# Fitting a nanobody to a Bacteroidota helix-turn-helix regulator

How do you cover a helical surface where hydrophobic side chains lie beside glutamates and lysines? A binder has to bury the greasy parts while leaving each charge a partner or access to water. That is the problem on this helix-turn-helix transcriptional regulator from Bacteroidota. All structures and outcomes here are computed, with nothing measured in a lab.

Target: MPVMLSAVVEAKKEELGVTQKGLASILGIGAPKLSQILNGKRDPDVGFLKSLHQKLGIDGNFILEKV

Starting nanobody: QVQLVESGGGSVQAGGSLRLSCAASGNVFSGAILGWFRQAPGKEREGVAALLSSSGSAYYADSVKGRFTVSLDNAKNTVYLQMNSLKPEDTALYYCAADRNGRDSSGRFSPSSSYWGQGTQVTVSA

Predicted starting complex, target first:
Amino acid sequence: MPVMLSAVVEAKKEELGVTQKGLASILGIGAPKLSQILNGKRDPDVGFLKSLHQKLGIDGNFILEKV
Amino acid sequence: QVQLVESGGGSVQAGGSLRLSCAASGNVFSGAILGWFRQAPGKEREGVAALLSSSGSAYYADSVKGRFTVSLDNAKNTVYLQMNSLKPEDTALYYCAADRNGRDSSGRFSPSSSYWGQGTQVTVSA
């Protein structure tokens, strides 16, 4: 389970007032992909990490972790 | 400038307990995501525990769930990691971090939104 990523995603959902599906849309990915990443069933790829940084301002160093 | 300083590391026997502390010199925990990481020699950095300061929601790596507890003492501006039932596999450099949810200290979106400690060594002997 990606501990920091899960916390960051939840914090951003609260800040923006969106569902997880809504956050996936903002990130430009399908909701299933976001769910799989958060459940640890899919590794975050470079495109996902870039989208988090570019669209949500998330520090990549904070969420770069072994799953 | 804000500093995070870890303490409480040391050497213990397997089955033992340690409590790590992470004290901040400024108000960076309010509205923040608080995290504990660890890194063993030759391994990638691992997220261990996270705490959303606003809601108190906590997240743990599966390898530590049920053994480690993250908490925040707002009055002391200090984050704790209580580590029980320690195993040799828990041996690592432990460090804390805080991310202001992608914002700098003035509340603007910023890639420099996180603050990092220097780390404290935890060594667990068989």
């Amino acid at each position: 389970m990606p501990v920091m990523l899960s916390a960051v995603v939840e914090a951003k959902k609260e800040e923006l007032g969106v569902t997880q599906k809504g956050l996936a849309s903002i990130l430009g990915i399908g909701a299933p992909k976001l769910s799989q990443i958060l459940n640890g069933k899919r590794d975050p790829d470079v495109g996902f990490l870039k989208s988090l940084h570019q669209k949500l301002g998330i520090d990549g160093n904070f969420i770069l972790e072994k799953v | 400038q804000v500093q995070l300083v870890e303490s409480g590391g040391g050497s213990v026997q397997a089955g033992g307990s340690l409590r790590l502390s992470c004290a901040a010199s400024g108000n960076v925990f309010s509205g923040a995501i608080l995290g504990w990481f660890r890194q063993a020699p030759g391994k990638e950095r691992e997220g261990v525990a996270a705490l959303l300061s606003s809601s108190g929601s906590a997240y743990y790596a599966d390898s530590v769930k049920g053994r480690f507890t993250v908490s925040l003492d707002n009055a002391k501006n200090t984050v704790y990691l209580q580590m029980n039932s320690l195993k040799p596999e828990d041996t690592a450099l432990y460090y804390c971090a805080a991310d202001r949810n992608g914002r700098d200290s003035s509340g603007r979106f910023s890639p420099s939104s996180s603050y990092w400690g220097q780390g404290t060594q935890v060594t667990v002997s068989a």

Numbering is sequential along each chain, without an antibody scheme. Each design adds substitutions to the incumbent, the best nanobody so far, and is compared with it.

## Design 1

The CDR3 substitutions p.Ala98Ser and p.Pro111Gly leave predicted binding about the same. Position 98 only grazes target Phe62 either way. Pro111 packs on target His53, whereas glycine just brushes His53 and Asp59, suggesting that this packing matters little here. The starting nanobody stays.

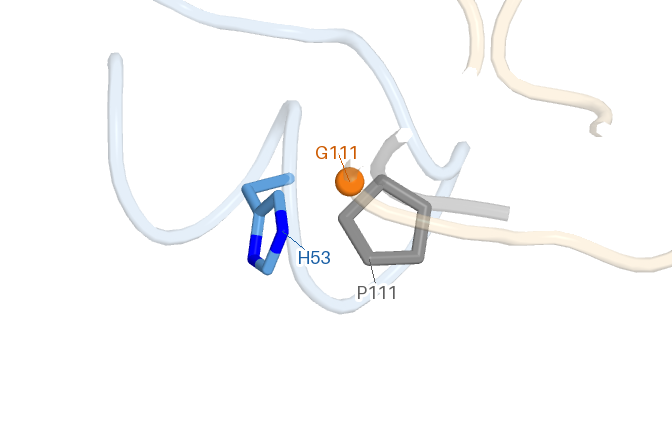
Substitution p.Pro111Gly beside target His53, with the old side chain gray, the new orange and target residues blue. The close-ups each come from a single predicted structure, whose polar contacts are dashed; only those that persist from model to model count as bonds in the text.

## Design 2

Combining p.Ile33Phe (CDR1) with p.Asp99Phe (CDR3) is predicted to weaken binding greatly. Ile33 packs on target Val8, Ala11 and Phe62, while Asp99 lies against Phe62, near the like-charged Asp59. Two new rings might crowd this patch, but the variant has no reliable placement to inspect.

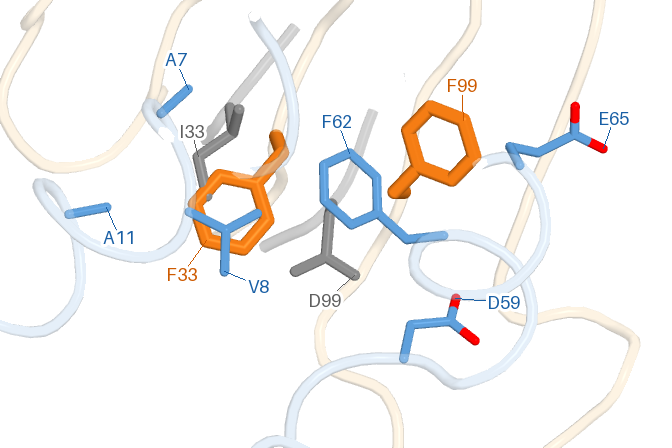
Substitutions p.Ile33Phe and p.Asp99Phe with target Val8, Ala11, Asp59 and Phe62.

## Design 3

With p.Gly35Arg (CDR1) and p.Ser54Asp (CDR2), predicted binding weakens sharply. Gly35 skims target Met4 and Phe62, and Ser54 skims target Glu14. No trustworthy complex emerges. Arginine beside hydrophobic groups and aspartate beside another acid are both plausible liabilities.

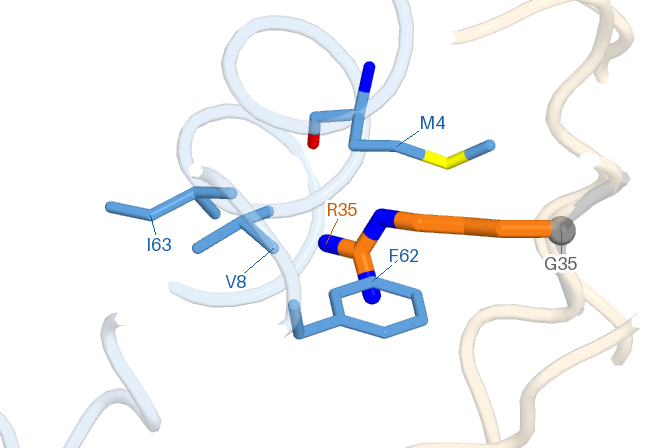
Substitution p.Gly35Arg, overlaid on the earlier pose, with target Met4, Val8, Phe62 and Ile63.

## Design 4

Pairing p.Ile33Phe with p.Asn101Trp (CDR3) is predicted to weaken binding severely. Asn101 hydrogen-bonds to target Glu15 and, through backbone, to Lys12. The variant's placement is uncertain. Phe33 is shared with design 2, so it may be too bulky, though it is never tested alone.

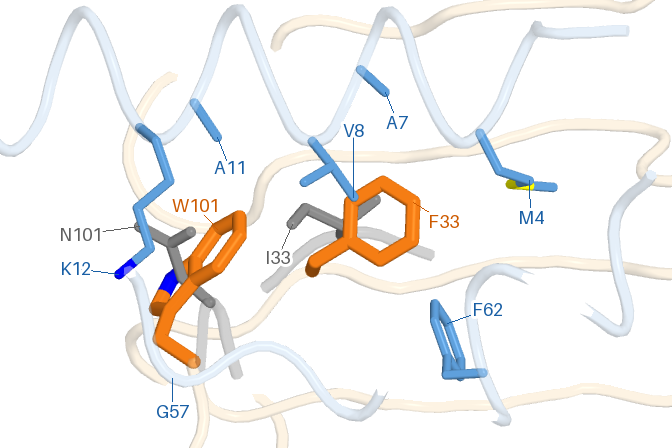
Substitutions p.Asn101Trp and p.Ile33Phe with target Val8, Ala11, Lys12 and Phe62.

## Design 5

Together, p.Ser57Lys (CDR2) and p.Phe109Leu (CDR3) are predicted to strengthen binding. Ser57 has no stable contact, but lysine reaches target Glu10 and Glu14 and forms salt bridges. Leu109 packs on target Leu56 and Gly57, where phenylalanine only grazed Lys12 and Leu56. Charge pairing and closer packing may both contribute. This becomes the incumbent.

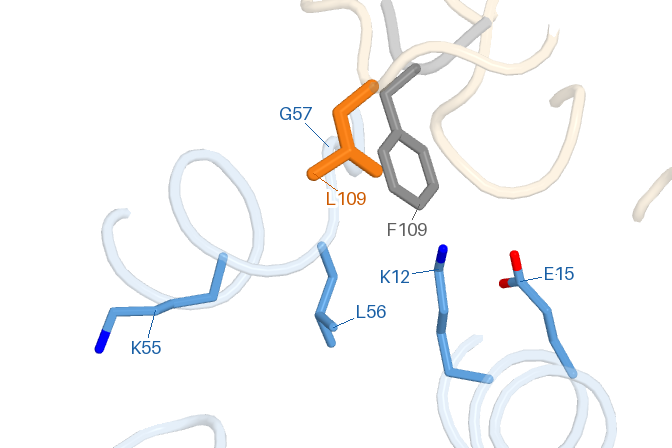
Substitution p.Phe109Leu with target Lys12, Glu15, Leu56 and Gly57.

## Design 6

Adding p.Tyr59Phe (CDR2) and p.Asn101Leu (CDR3) is predicted to strengthen binding. Without its hydroxyl, ring 59 still packs on target Ser6, Ala7 and Glu10. Leu101 gives up asparagine's hydrogen bonds to target Lys12 and Glu15 and merely brushes Ala11.

The nanobody also shifts. Its Ile33 trades target Ala11 and Phe62 for Met4 and Ala7, and its Ala50 meets target Val3. The benefit may come from this new seating. Both substitutions carry forward.

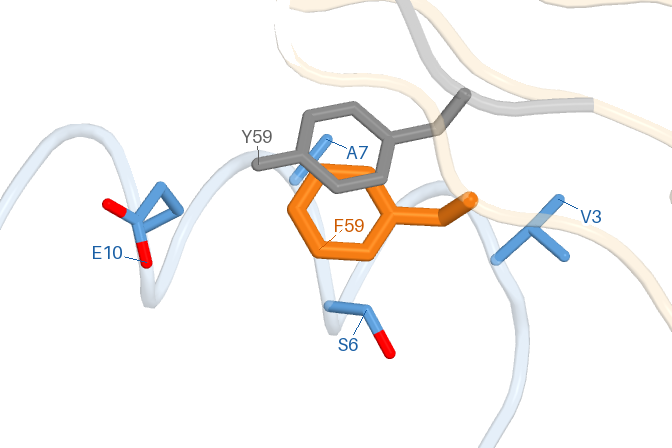
Substitution p.Tyr59Phe with target Val3, Ser6, Ala7 and Glu10.

## Design 7

The pair p.Ile33Leu (CDR1) and p.Arg108Val (CDR3) is predicted to weaken binding greatly. Leu33 keeps target Ala7 and Val8 but exchanges Met4 for Phe62. Valine loses Arg108's light contacts with target Lys12, Glu15, Leu56 and Gly57. The nanobody moves, and its Ser54 and Ser55 stop hydrogen-bonding to target Glu14, a plausible cost.

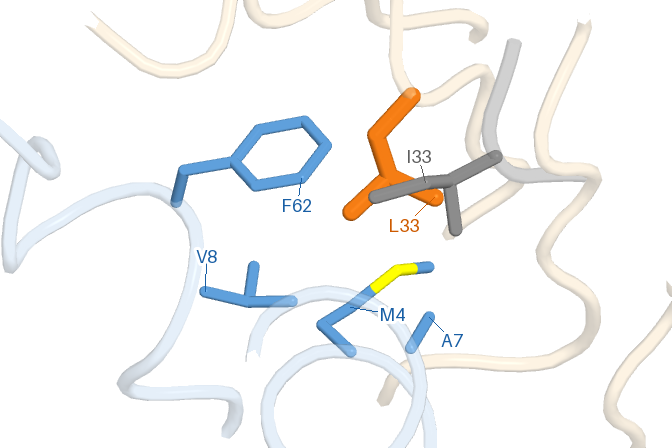
Substitution p.Ile33Leu with target Met4, Ala7, Val8 and Phe62.

## Design 8

Introducing p.Lys57Arg (CDR2) and p.Gly107Arg (CDR3) is predicted to weaken binding. Arg57 retains the salt bridge to target Glu10 but approaches target Lys13, which may repel it. Arg107 loses glycine's faint contact with target Glu15, and the nanobody's Asp99 leaves target Phe62.

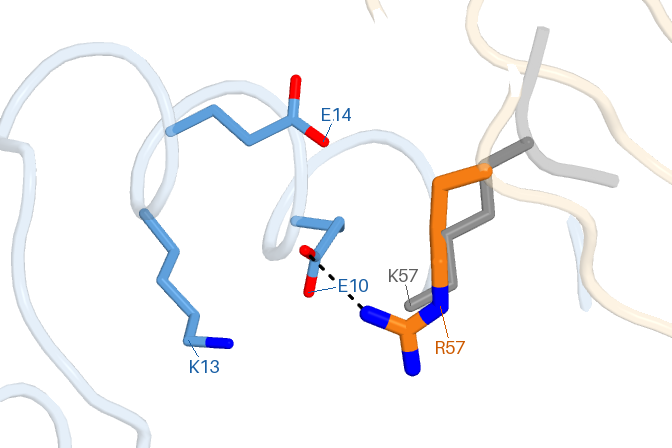
Substitution p.Lys57Arg with target Glu10, Lys13 and Glu14.

## Design 9

With p.Leu52His (CDR2) and p.Gly107Tyr (CDR3), binding is predicted to weaken substantially. Leu52 packs on target Glu10 and Ala11, while histidine keeps only Ala11. Tyr107 finds no lasting partner, and the serine bonds to target Glu14 disappear. A polar ring may fit this helix face poorly, or the loop may need glycine's flexibility.

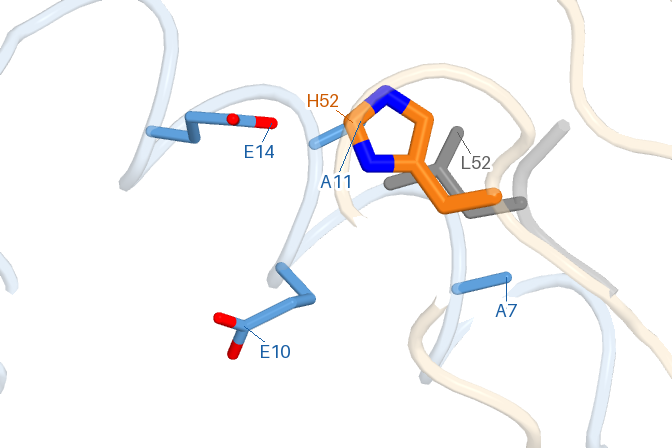
Substitution p.Leu52His with target Ala7, Glu10, Ala11 and Glu14.

## Design 10

The CDR3 substitutions p.Arg108His and p.Leu109His are predicted to weaken binding sharply. In the incumbent, Leu109 now packs on target Glu15 and makes backbone hydrogen bonds with Lys12 and Glu15. Neither histidine holds a contact, and the nanobody shifts. Side chains can plausibly disrupt even backbone bonds by reshaping a loop.

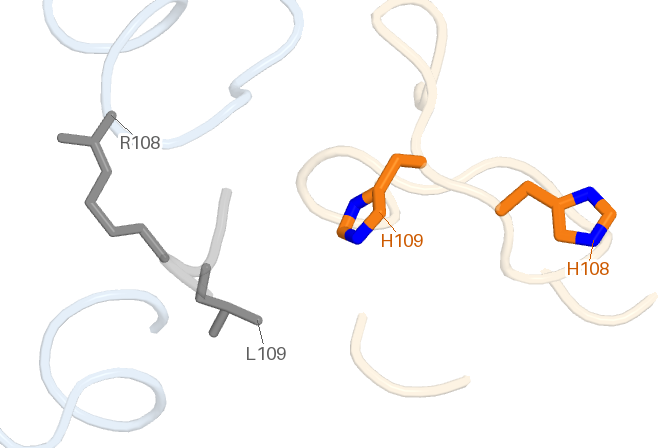
Substitutions p.Leu109His and p.Arg108His, with the old binder overlaid on the new pose.

## Design 11

Combining p.Ala50Arg (CDR2) and p.Pro111Val (CDR3) greatly weakens predicted binding. Ala50 fits against target Val3 and Met4, and Pro111 now rests on target Val8 and Phe62. No dependable complex results. A long, charged arginine probably suits alanine's niche badly, and losing proline may loosen the loop.

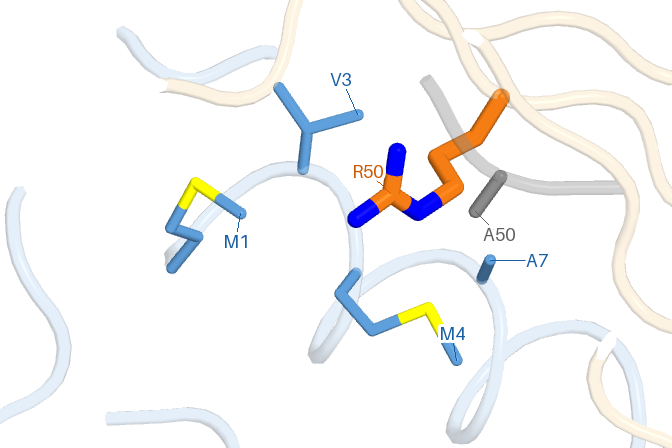
Substitution p.Ala50Arg with target Met1, Val3, Met4 and Ala7.

## Design 12

Together, p.Ser55Asn (CDR2) and p.Ser110Gly (CDR3) are predicted to weaken binding severely. Asn55 preserves the hydrogen bond to target Glu14. Glycine loses Ser110's bonds to the backbone of target Gly57 and Asp59, and the nanobody shifts. The missing hydroxyl is the likelier cause, though it is not isolated.

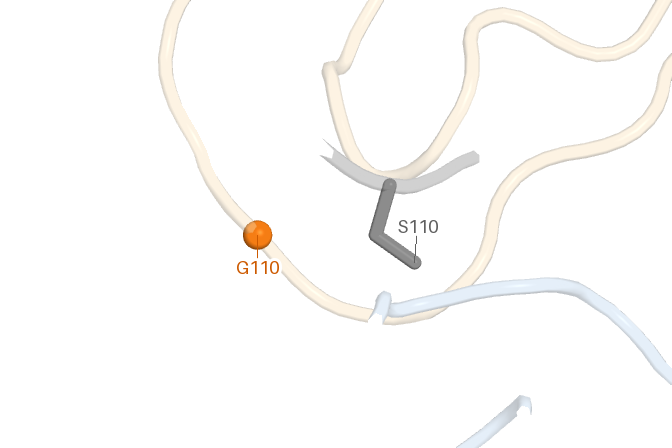
Substitution p.Ser110Gly, with the old binder overlaid on the new pose.

## Design 13

The CDR2 pair p.Leu52Phe and p.Phe59Ile is predicted to weaken binding greatly. Leu52 and Phe59 together cover target Ser6, Ala7, Glu10 and Ala11. The variant cannot be placed reliably. Both positions stay hydrophobic, so shape probably matters too.

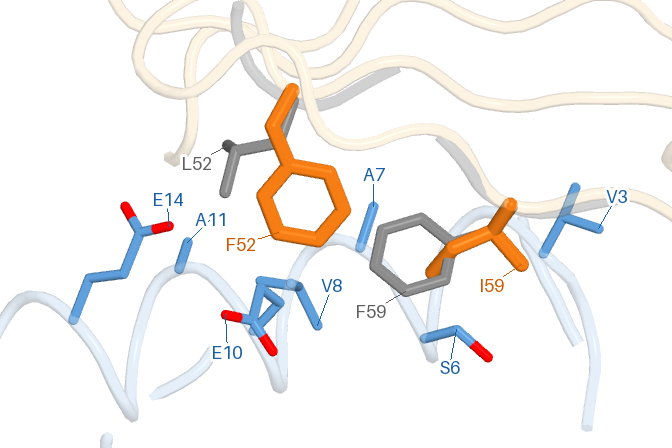
Substitutions p.Phe59Ile and p.Leu52Phe, overlaid on the earlier pose, with target Ser6, Ala7, Glu10 and Ala11.

## Design 14

With p.Ile33Gly (CDR1) and p.Leu109Arg (CDR3), predicted binding weakens steeply. Glycine gives up packing on target Met4, Ala7 and Val8 and only skims Phe62. Arg109 loses leucine's hold on target Lys12 and Glu15. The nanobody shifts, plausibly because both anchors are gone.

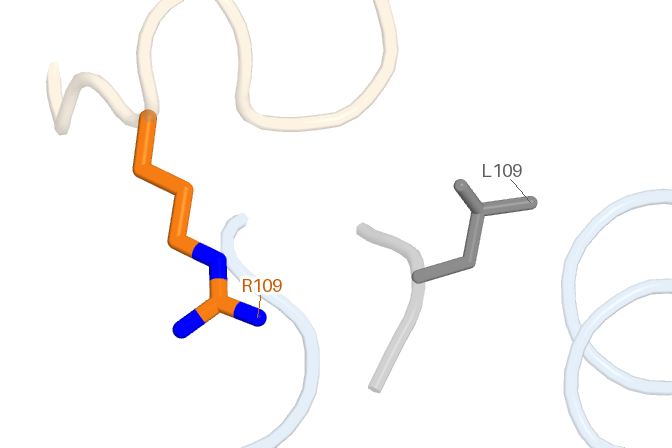
Substitution p.Leu109Arg, with the old binder overlaid on the new pose.

## Design 15

Pairing p.Ile33Leu (CDR1) with p.Ser112Thr (CDR3) is predicted to strengthen binding. Leu33 keeps target Met4, Ala7 and Val8 and adds Phe62, bridging two helices. Neither residue at 112 steadily touches the target, so any contribution there is probably indirect. Leu33 also appears in design 7, which casts suspicion on p.Arg108Val there. This becomes the incumbent.

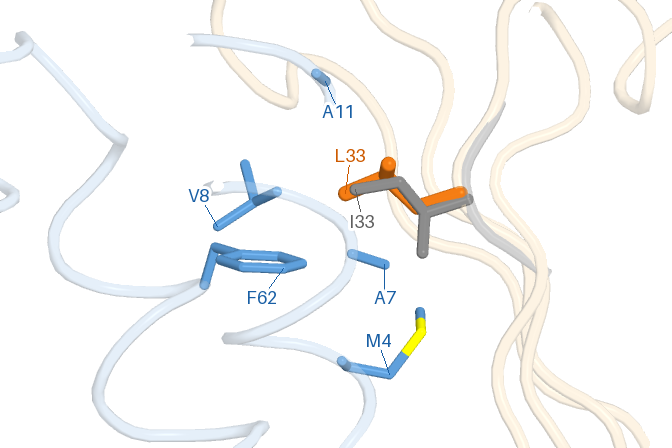
Substitution p.Ile33Leu with target Met4, Ala7, Val8, Ala11 and Phe62.

## Design 16

The CDR3 substitutions p.Asp99Met and p.Leu109Arg are predicted to weaken binding substantially. Met99 packs on target Ile58 and Phe62 but forfeits the salt bridge that Asp99 now makes with target Lys66. Arg109 leaves target Lys12 and Glu15 for Gln54, Lys55 and Leu56. The nanobody moves, and the new contacts apparently fail to compensate.

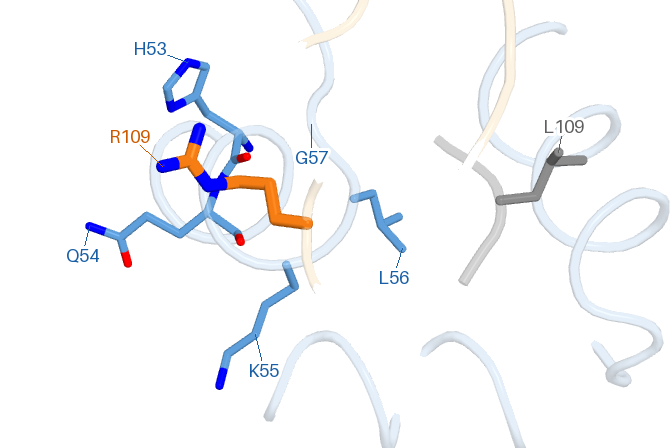
Substitution p.Leu109Arg, with the old binder overlaid on the new pose, near target Gln54, Lys55 and Leu56.

## Design 17

Combining p.Leu52Ile (CDR2) with p.Arg108Phe (CDR3) is predicted to weaken binding greatly. Ile52 keeps leucine's packing on target Glu10 and Ala11. Phe108 loses arginine's glancing contacts, and the nanobody shifts off target Val3. Those light contacts hardly explain so large an effect, so Arg108 may help shape CDR3.

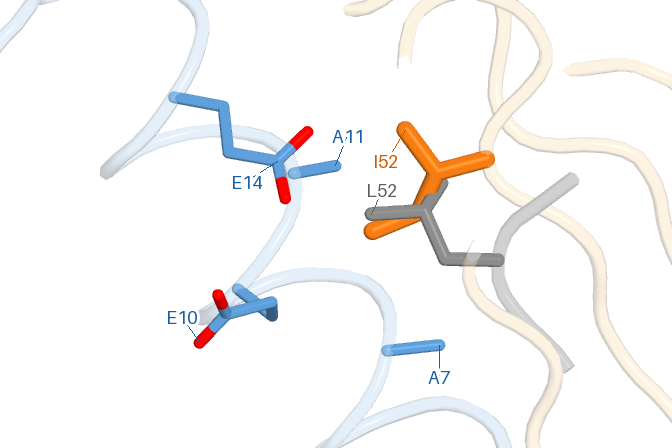
Substitution p.Leu52Ile with target Ala7, Glu10, Ala11 and Glu14.

## What this target wants

Design 15 is the best overall, with a confidently modelled interface and much stronger predicted binding than the start. It carries p.Ile33Leu, p.Ser57Lys, p.Tyr59Phe, p.Asn101Leu, p.Phe109Leu and p.Ser112Thr.

Final nanobody: QVQLVESGGGSVQAGGSLRLSCAASGNVFSGALLGWFRQAPGKEREGVAALLSSSGKAFYADSVKGRFTVSLDNAKNTVYLQMNSLKPEDTALYYCAADRLGRDSSGRLSPTSSYWGQGTQVTVSA

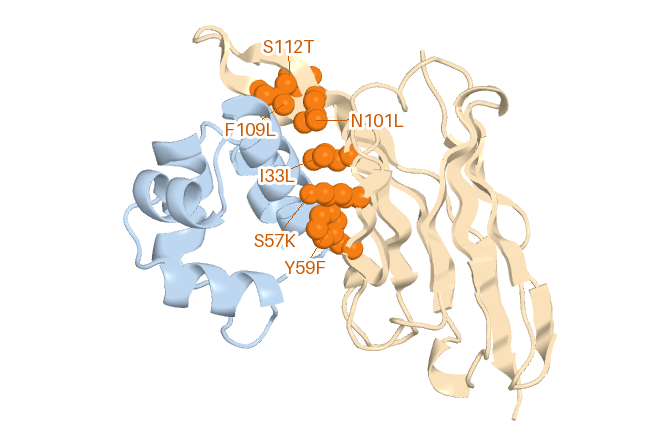
The final complex, with the target pale blue, the binder pale orange and the substituted side chains as orange spheres.

The predictions favor closely fitted hydrophobic cover for target Val3, Met4, Ala7, Val8, Ala11 and Phe62. The nanobody supplies it with leucines at 33 and 52, a small alanine at 50, aromatic rings at 37 and 59, and proline at 111.

Around that core, they favor matched polar partners. The nanobody's Lys57 pairs with target Glu10, Ser54 and Ser55 with Glu14, Arg103 with Glu15, and Asp99 with Lys66. CDR3 also hydrogen-bonds through Leu109's backbone to target Lys12 and Glu15, and through Ser110 to the backbone of target Gly57 and Asp59.

Since substitutions come in pairs, individual blame remains an inference. Still, the predictions argue against phenylalanine or glycine at 33, arginine at 35 or 50, large residues at 107, histidine or arginine at 109, and removing Ser110's hydroxyl. They also favor keeping Leu52 and Arg108, even though the latter scarcely touches the target.